A phenylalanine with valine, isoleucine and methionine for neighbours marks the binding site on the target, a DUF4315 family protein from Clostridium. The site is mostly helical, and the binder is a helical miniprotein of 68 residues.

Target sequence: MEERKIKLLETKENIESKIKKYQEKLKSINHELKTIEFKEKSKSADEIVELLEGKGINDVQQFIQLMKEGKVNINNN

Starting binder sequence: MSLAEILKEEIEATLDDLREYAQISKYRADIYEVIDFTEEQMKTLDEEGLEELLEATQAFYFFVRKRD

Predicted starting complex, target first:
Amino acid sequence: MEERKIKLLETKENIESKIKKYQEKLKSINHELKTIEFKEKSKSADEIVELLEGKGINDVQQFIQLMKEGKVNINNN
Amino acid sequence: MSLAEILKEEIEATLDDLREYAQISKYRADIYEVIDFTEEQMKTLDEEGLEELLEATQAFYFFVRKRD
């Protein structure tokens, strides 16, 4: 009875340790995924910004006015 | 969960990013202007409009960060 309780506690501690290890690895993976997603979204935003700058728009308020007019959308045609 | 609900959740996540960034940005007033506009537009847009709003809001987030 007591011997079984001790073995269950040891197993529980081992499992908890593994959970902590995988949680740290998951944190690392989530950080890397967020970095990749940021780079991908930045490329799309860069394309929009380049189009607007080509039209002479370099100002935050000009961007907002275009957004309110529905002209920020990427519509190649 | 519907596509419209998914898009609204993504827009809200972007608005949360904007709210956090606004605390350190010299464009704080401009950012809140975009947040208010986006929140109002979400109430009436269909799926296509929500996709366009999400893209524009995300583009604004990156644009304002580059200008800072």

Every structure and binding change described here is a computational prediction, not an observation. Each variant is made from the current lead and compared with it.

## Variant 1: Phe63His

Q: Binder Phe63, in helix 3, rests against target Val49, Asp59, Val60 and the target's own Phe63. Is Phe63His expected to increase affinity?

A: No, a decrease is expected, and the starting design remains the current lead. The variant cannot be placed reliably on the target. Histidine is probably too polar for this largely hydrophobic pocket.

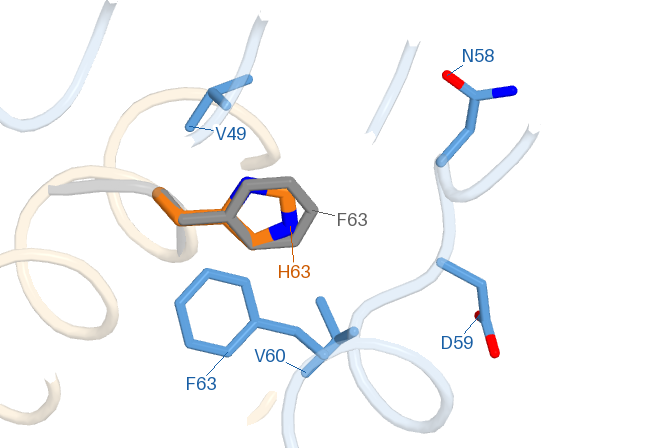
Phe63His laid onto the earlier pose, with the old side chain gray, the new one orange, and target Val49, Asp59, Val60 and Phe63 blue. Here and below, any dashes link polar atoms that lie close in one sampled model; the description keeps to bonds found in a majority of the models.

## Variant 2: Phe62Leu

Q: Binder Phe62, in helix 3, contacts target Phe38, Lys41 and Ala45. Is binding enhanced by Phe62Leu?

A: Yes, predicted binding is greatly enhanced, and this becomes the current lead. Leu62 meets target Lys39, Ala45 and Asp46, and the binder shifts. Binder Ala59 now reaches target Ala45, and binder Phe63 reaches target Ile57 and Asn58. Binder Lys66 gives up a salt bridge to target Asp46, and binder Arg67 leaves target Val60. The smaller side chain may let the helix settle more snugly.

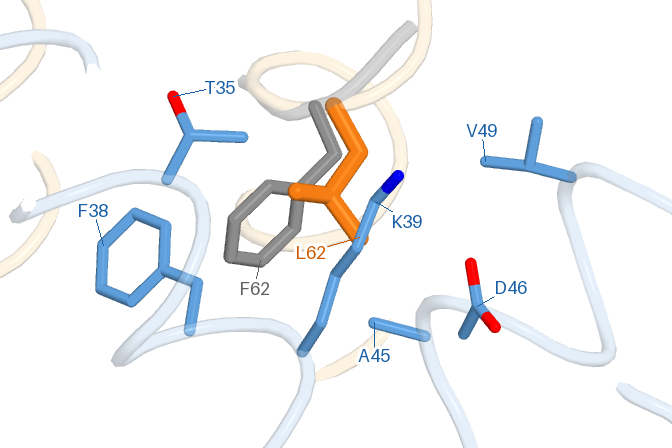
Phe62Leu, with the old binder laid onto the new pose, beside target Phe38, Lys39, Ala45 and Asp46.

## Variant 3: Phe63Tyr

Q: Binder Phe63 now lies among target Val49, Ile57, Asn58, Asp59, Val60 and Phe63. How would Phe63Tyr change engagement with the target?

A: It sharply weakens modelled engagement, so phenylalanine stays. No dependable bound arrangement emerges. Tyrosine adds only a hydroxyl, which suggests that the pocket lacks either the room or a hydrogen-bond partner for it.

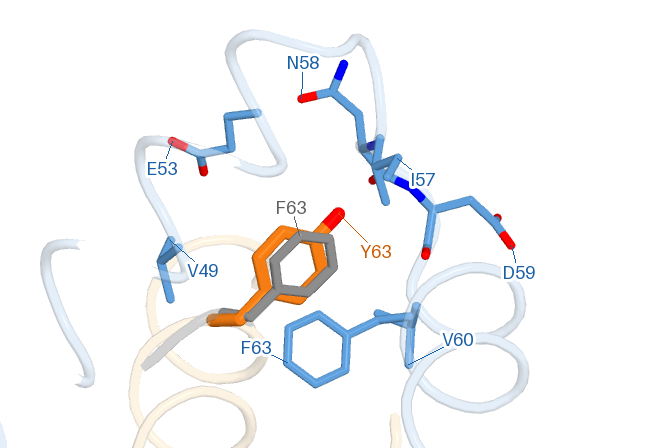
Phe63Tyr laid onto the earlier pose, among target Val49, Ile57, Val60 and Phe63.

## Variant 4: Asp17Ala

Q: Binder Asp17, in helix 1, touches target Lys34 and Phe38 and forms a salt bridge with that lysine. How does Asp17Ala rate as a modification?

A: Very harmful, by prediction, and it is dropped. The binder's position becomes uncertain. Alanine has neither the charge nor the reach of aspartate, so helix 1 plausibly loses a tether to the target.

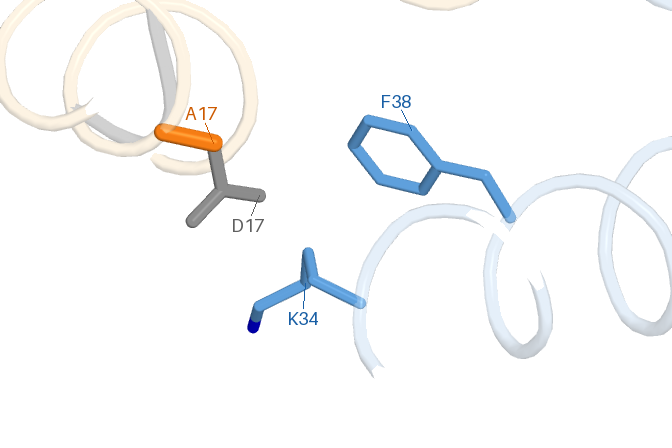
Asp17Ala laid onto the earlier pose, near target Lys34 and Phe38.

## Variant 5: Ala56Phe

Q: Binder Ala56, in helix 3, sits against target Met67 and Val72. What verdict describes the predicted binding consequence of Ala56Phe?

A: Decline. Alanine is retained. The ring keeps both neighbours and adds target Ile48, so the contacts alone do not explain the result. Its bulk may crowd a spot where a methyl group already fits.

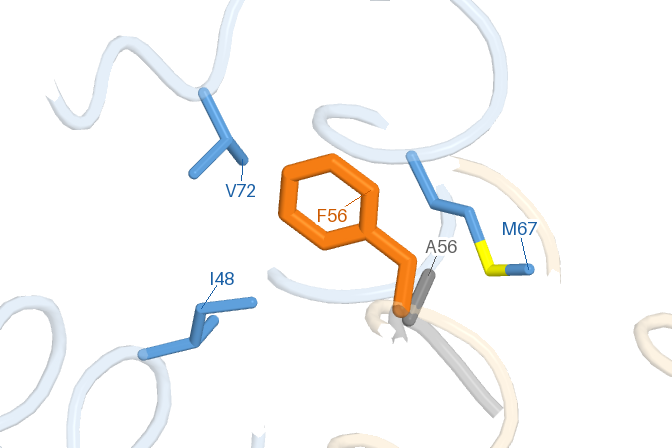
Ala56Phe with target Ile48, Met67 and Val72.

## Variant 6: Tyr21Gln

Q: Binder Tyr21, in helix 1, leans on target His31. What is the net effect of Tyr21Gln?

A: A net gain in computed binding, making this the current lead. Gln21 only grazes His31, and the new interactions arise elsewhere. Binder Glu20 forms a salt bridge with target Lys34, while binder Arg65 hydrogen-bonds to His31 but also nears the positive Lys34. Binder Ala59 and Arg67 lose their packing against target Phe63 and Glu53, respectively. The benefit seems indirect, perhaps because removing the ring lets nearby side chains rearrange.

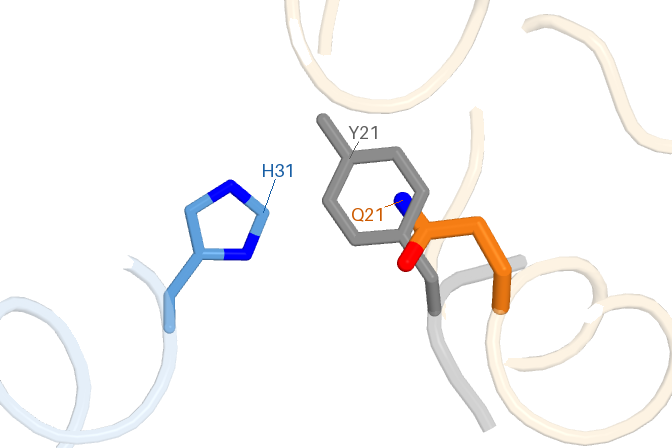
Tyr21Gln beside target His31.

## Variant 7: Arg65Leu

Q: Binder Arg65, in helix 3, hydrogen-bonds to target His31 and Thr35 and lies against His31 and the like-charged Lys34. Is Arg65Leu expected to increase affinity?

A: Yes, an increase is expected, and the mutation joins the current lead. Leu65 nestles against target Lys34 and Thr35, with a backbone hydrogen bond to His31. Lys34 trades its salt bridge with binder Glu20 for a hydrogen bond with binder Gln21. Binder Leu62 gains target Val49, while binder Val64 loses target Val60. Leucine likely removes charge repulsion while still covering the lysine's hydrocarbon stem.

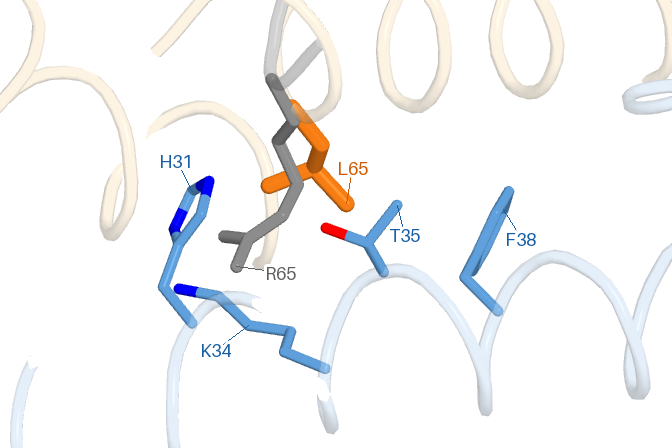
Arg65Leu with target His31, Lys34, Thr35 and Phe38.

## Variant 8: Asp30His

Q: Binder Asp30, in helix 2, hydrogen-bonds to target Gln61 and contacts Val60 and Ile64. Does Asp30His enhance binding?

A: No, predicted binding is greatly diminished, and the current lead stands. The modelled complex is too uncertain to read contacts from. A bulkier, mostly neutral ring may be unable to reproduce the short carboxylate's fit beside Gln61.

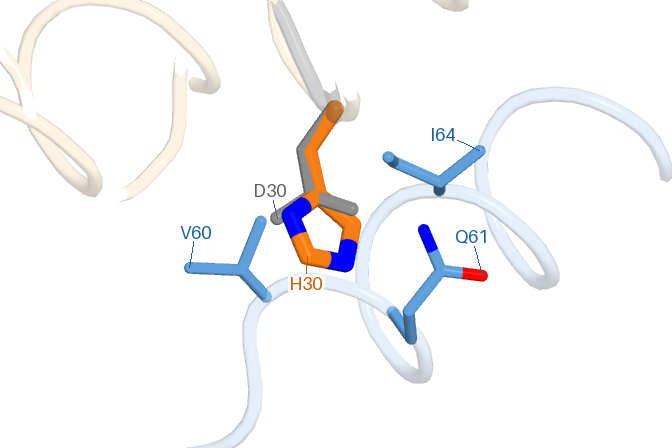
Asp30His laid onto the earlier pose, next to target Val60, Gln61 and Ile64.

## Variant 9: Lys66Gln

Q: Binder Lys66, in helix 3, forms a salt bridge with target Glu53 but sits close to the positive target Lys39. How would Lys66Gln change engagement?

A: It leaves predicted engagement about the same and is not adopted. Gln66 merely brushes target Thr35, Lys39, Val49 and Glu53. Binder Phe63 loses touch with target Ile57, and binder Arg67 loses a hydrogen bond to target Asn58. Removing an attraction and a repulsion together may roughly cancel out.

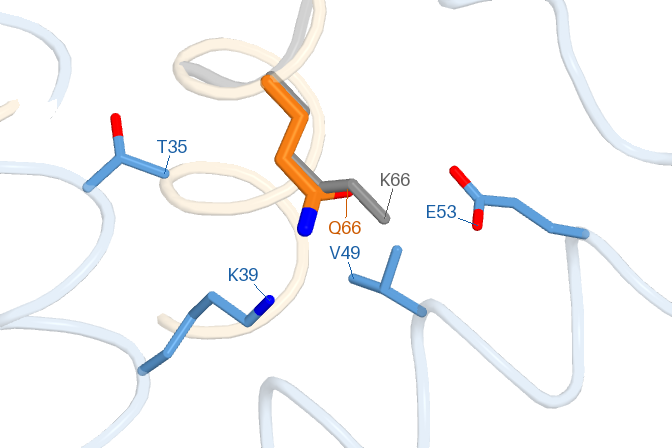
Lys66Gln among target Thr35, Lys39, Val49 and Glu53.

## Variant 10: Phe37Trp

Q: Binder Phe37, in helix 2, covers target Met67 and Lys68. How does Phe37Trp rate?

A: Neutral, most likely, according to the prediction, so phenylalanine is kept. Tryptophan covers the same residues, while binder Glu33 stops packing against Lys68. There appears to be room for a larger ring but nothing new for it to reach.

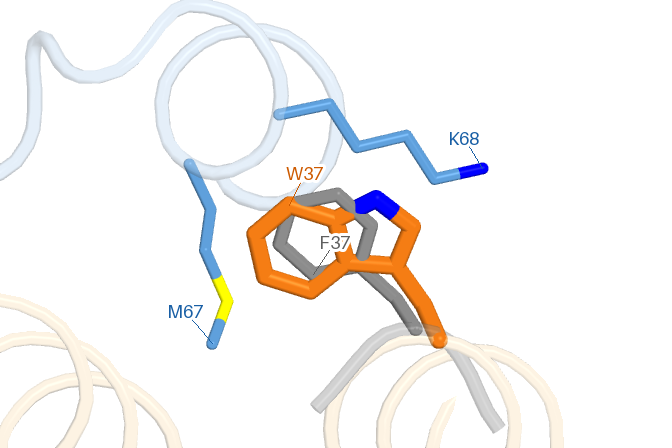
Phe37Trp against target Met67 and Lys68.

## Variant 11: Phe63Ile

Q: Binder Phe63 still occupies the pocket formed by target Val49, Ile57 through Val60, and Phe63. What does Phe63Ile do to predicted binding?

A: Decline, and a steep one, so the mutation is discarded. No trustworthy placement is found. Isoleucine is hydrophobic but shorter and branched, which implies that the pocket needs the ring's shape and reach as well as its nonpolar character.

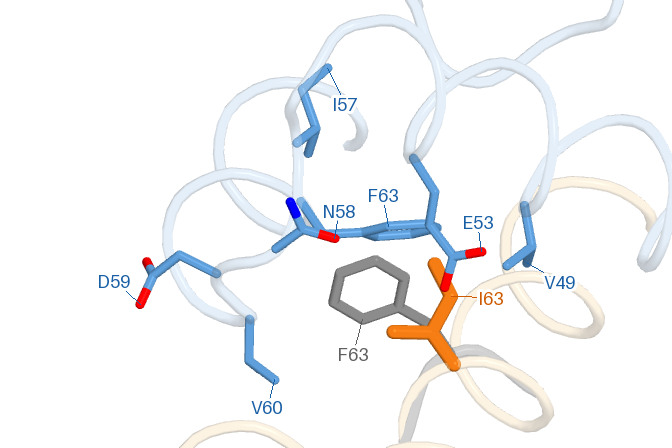
Phe63Ile laid onto the earlier pose, with target Val49, Ile57, Val60 and Phe63.

## Variant 12: Leu65Val

Q: Binder Leu65 contacts target Lys34 and Thr35 and has a backbone hydrogen bond to His31. What is the net effect of Leu65Val?

A: A net loss in modelled binding, and leucine stays. Valine keeps only Thr35. Binder Gln21 loses its bond to Lys34, and binder Leu62 parts from target Val49. Salt bridges from binder Asp17 and Glu20 to Lys34 do not compensate, nor does new packing of binder Lys66 against target Glu53. Valine is probably too short here, and it is also less suited to a helix.

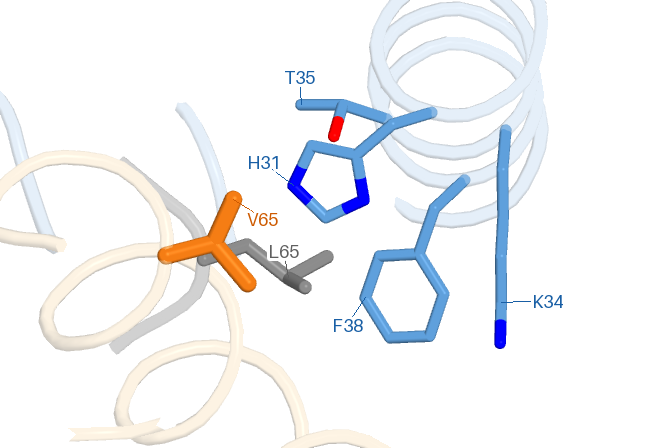
Leu65Val with target His31, Lys34, Thr35 and Phe38.

## Variant 13: Phe60Leu

Q: Binder Phe60, in helix 3, presses against target Val60, Phe63 and Ile64. Is Phe60Leu expected to raise affinity?

A: No, a large decrease is expected, leaving the current lead in place. How the variant would sit on the target is unclear. Leucine may underfill this hydrophobic patch, even though the same swap is favored at binder position 62.

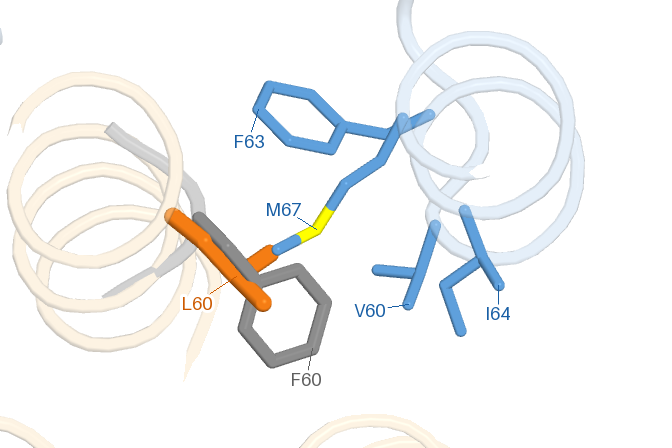
Phe60Leu laid onto the earlier pose, facing target Val60, Phe63, Ile64 and Met67.

## Variant 14: Thr57Ala

Q: Binder Thr57, in helix 3, makes only glancing contact with target Met67. Is binding enhanced by Thr57Ala?

A: No, computed binding is essentially unaltered, and threonine remains. Alanine skims Met67 in the same way, suggesting that this side chain contributes little.

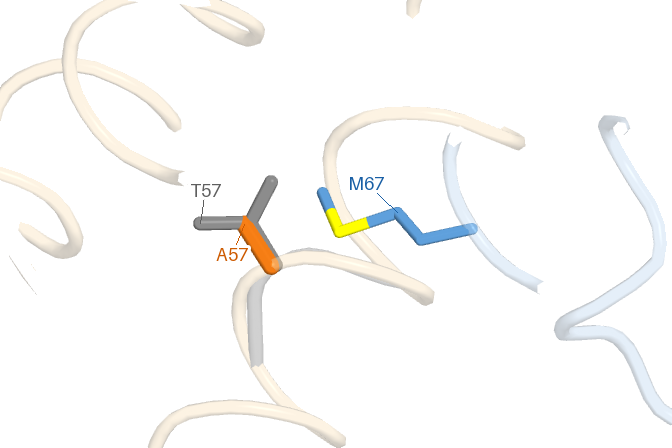
Thr57Ala near target Met67.

## Variant 15: Gln21Ile

Q: Binder Gln21 hydrogen-bonds to target Lys34. How would Gln21Ile change engagement?

A: It weakens predicted engagement and is not carried forward. Isoleucine scarcely reaches Lys34, and binder Leu65 loses target Thr35, although binder Arg67 gains packing against target Glu53 and Asn58. The lost hydrogen bond is a likely cause. With tyrosine also less favored, the position seems to suit a flexible polar side chain.

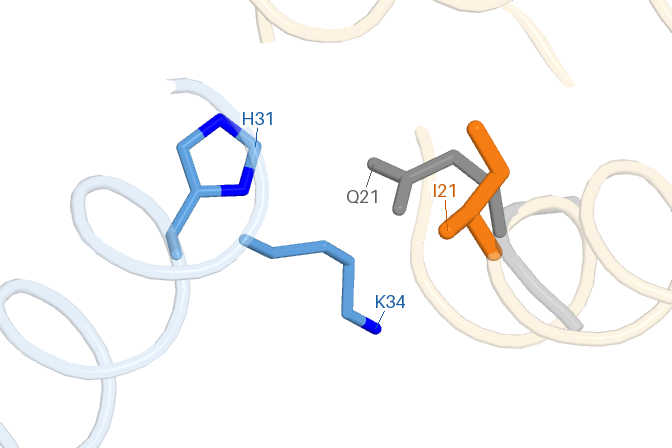
Gln21Ile beside target His31 and Lys34.

## Variant 16: Leu62Arg

Q: Binder Leu62 fits among target Phe38, Lys39, Asp46 and Val49. How does Leu62Arg rate?

A: It is predicted to be very harmful, so leucine is retained. Arginine forms a salt bridge with Asp46 but gives up the packing. Hydrogen bonds also vanish between binder Gln21, Gln58 and Leu65 and target Lys34, Ser42 and His31, respectively. The long, charged side chain apparently unsettles this whole end of the interface.

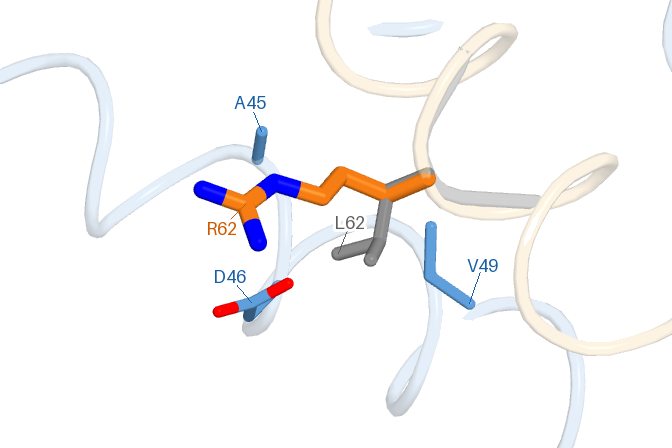
Leu62Arg, with the old binder laid onto the new pose, near target Ala45, Asp46 and Val49.

## The resulting design

The best design overall is variant 7, which carries Tyr21Gln+Phe62Leu+Arg65Leu. It is predicted to bind far better than the starting design, and its interface is modelled with confidence.

Final binder sequence: MSLAEILKEEIEATLDDLREQAQISKYRADIYEVIDFTEEQMKTLDEEGLEELLEATQAFYLFVLKRD

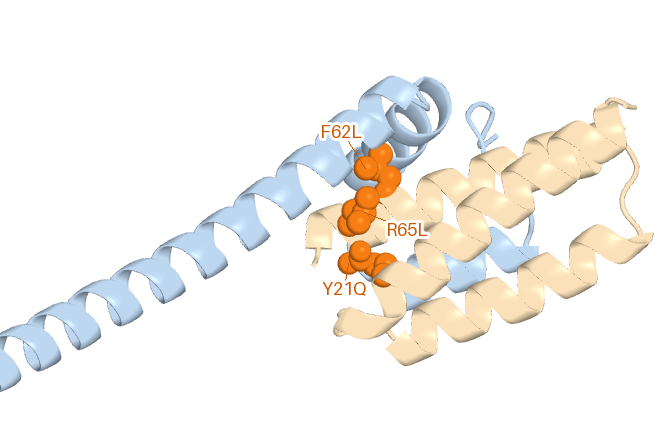
The whole final complex, with the target pale blue, the binder pale orange and the side chains of Tyr21Gln+Phe62Leu+Arg65Leu as orange spheres.

## What the target wants

The predictions favor phenylalanine at binder positions 60 and 63, against the hydrophobic surface around target Val60 and Phe63. They favor leucine at binder positions 62 and 65, along the stretch from target His31 to Val49. Among the binder's polar residues, they prefer Asp30 facing target Gln61 and Gln21 facing target Lys34. Binder Asp17 also looks worth keeping, although it is tested only in an earlier lead and is not among the final modelled contacts. Binder position 56 does better with alanine than with a ring, while positions 37, 57 and 66 tolerate the mutations tried.

The predictions argue against polar or smaller replacements for binder Phe63, shrinking binder Phe60 or Leu65, and placing arginine at binder position 62 or 65. At those last two positions, added salt bridges or hydrogen bonds are not expected to make up for a well-fitted leucine.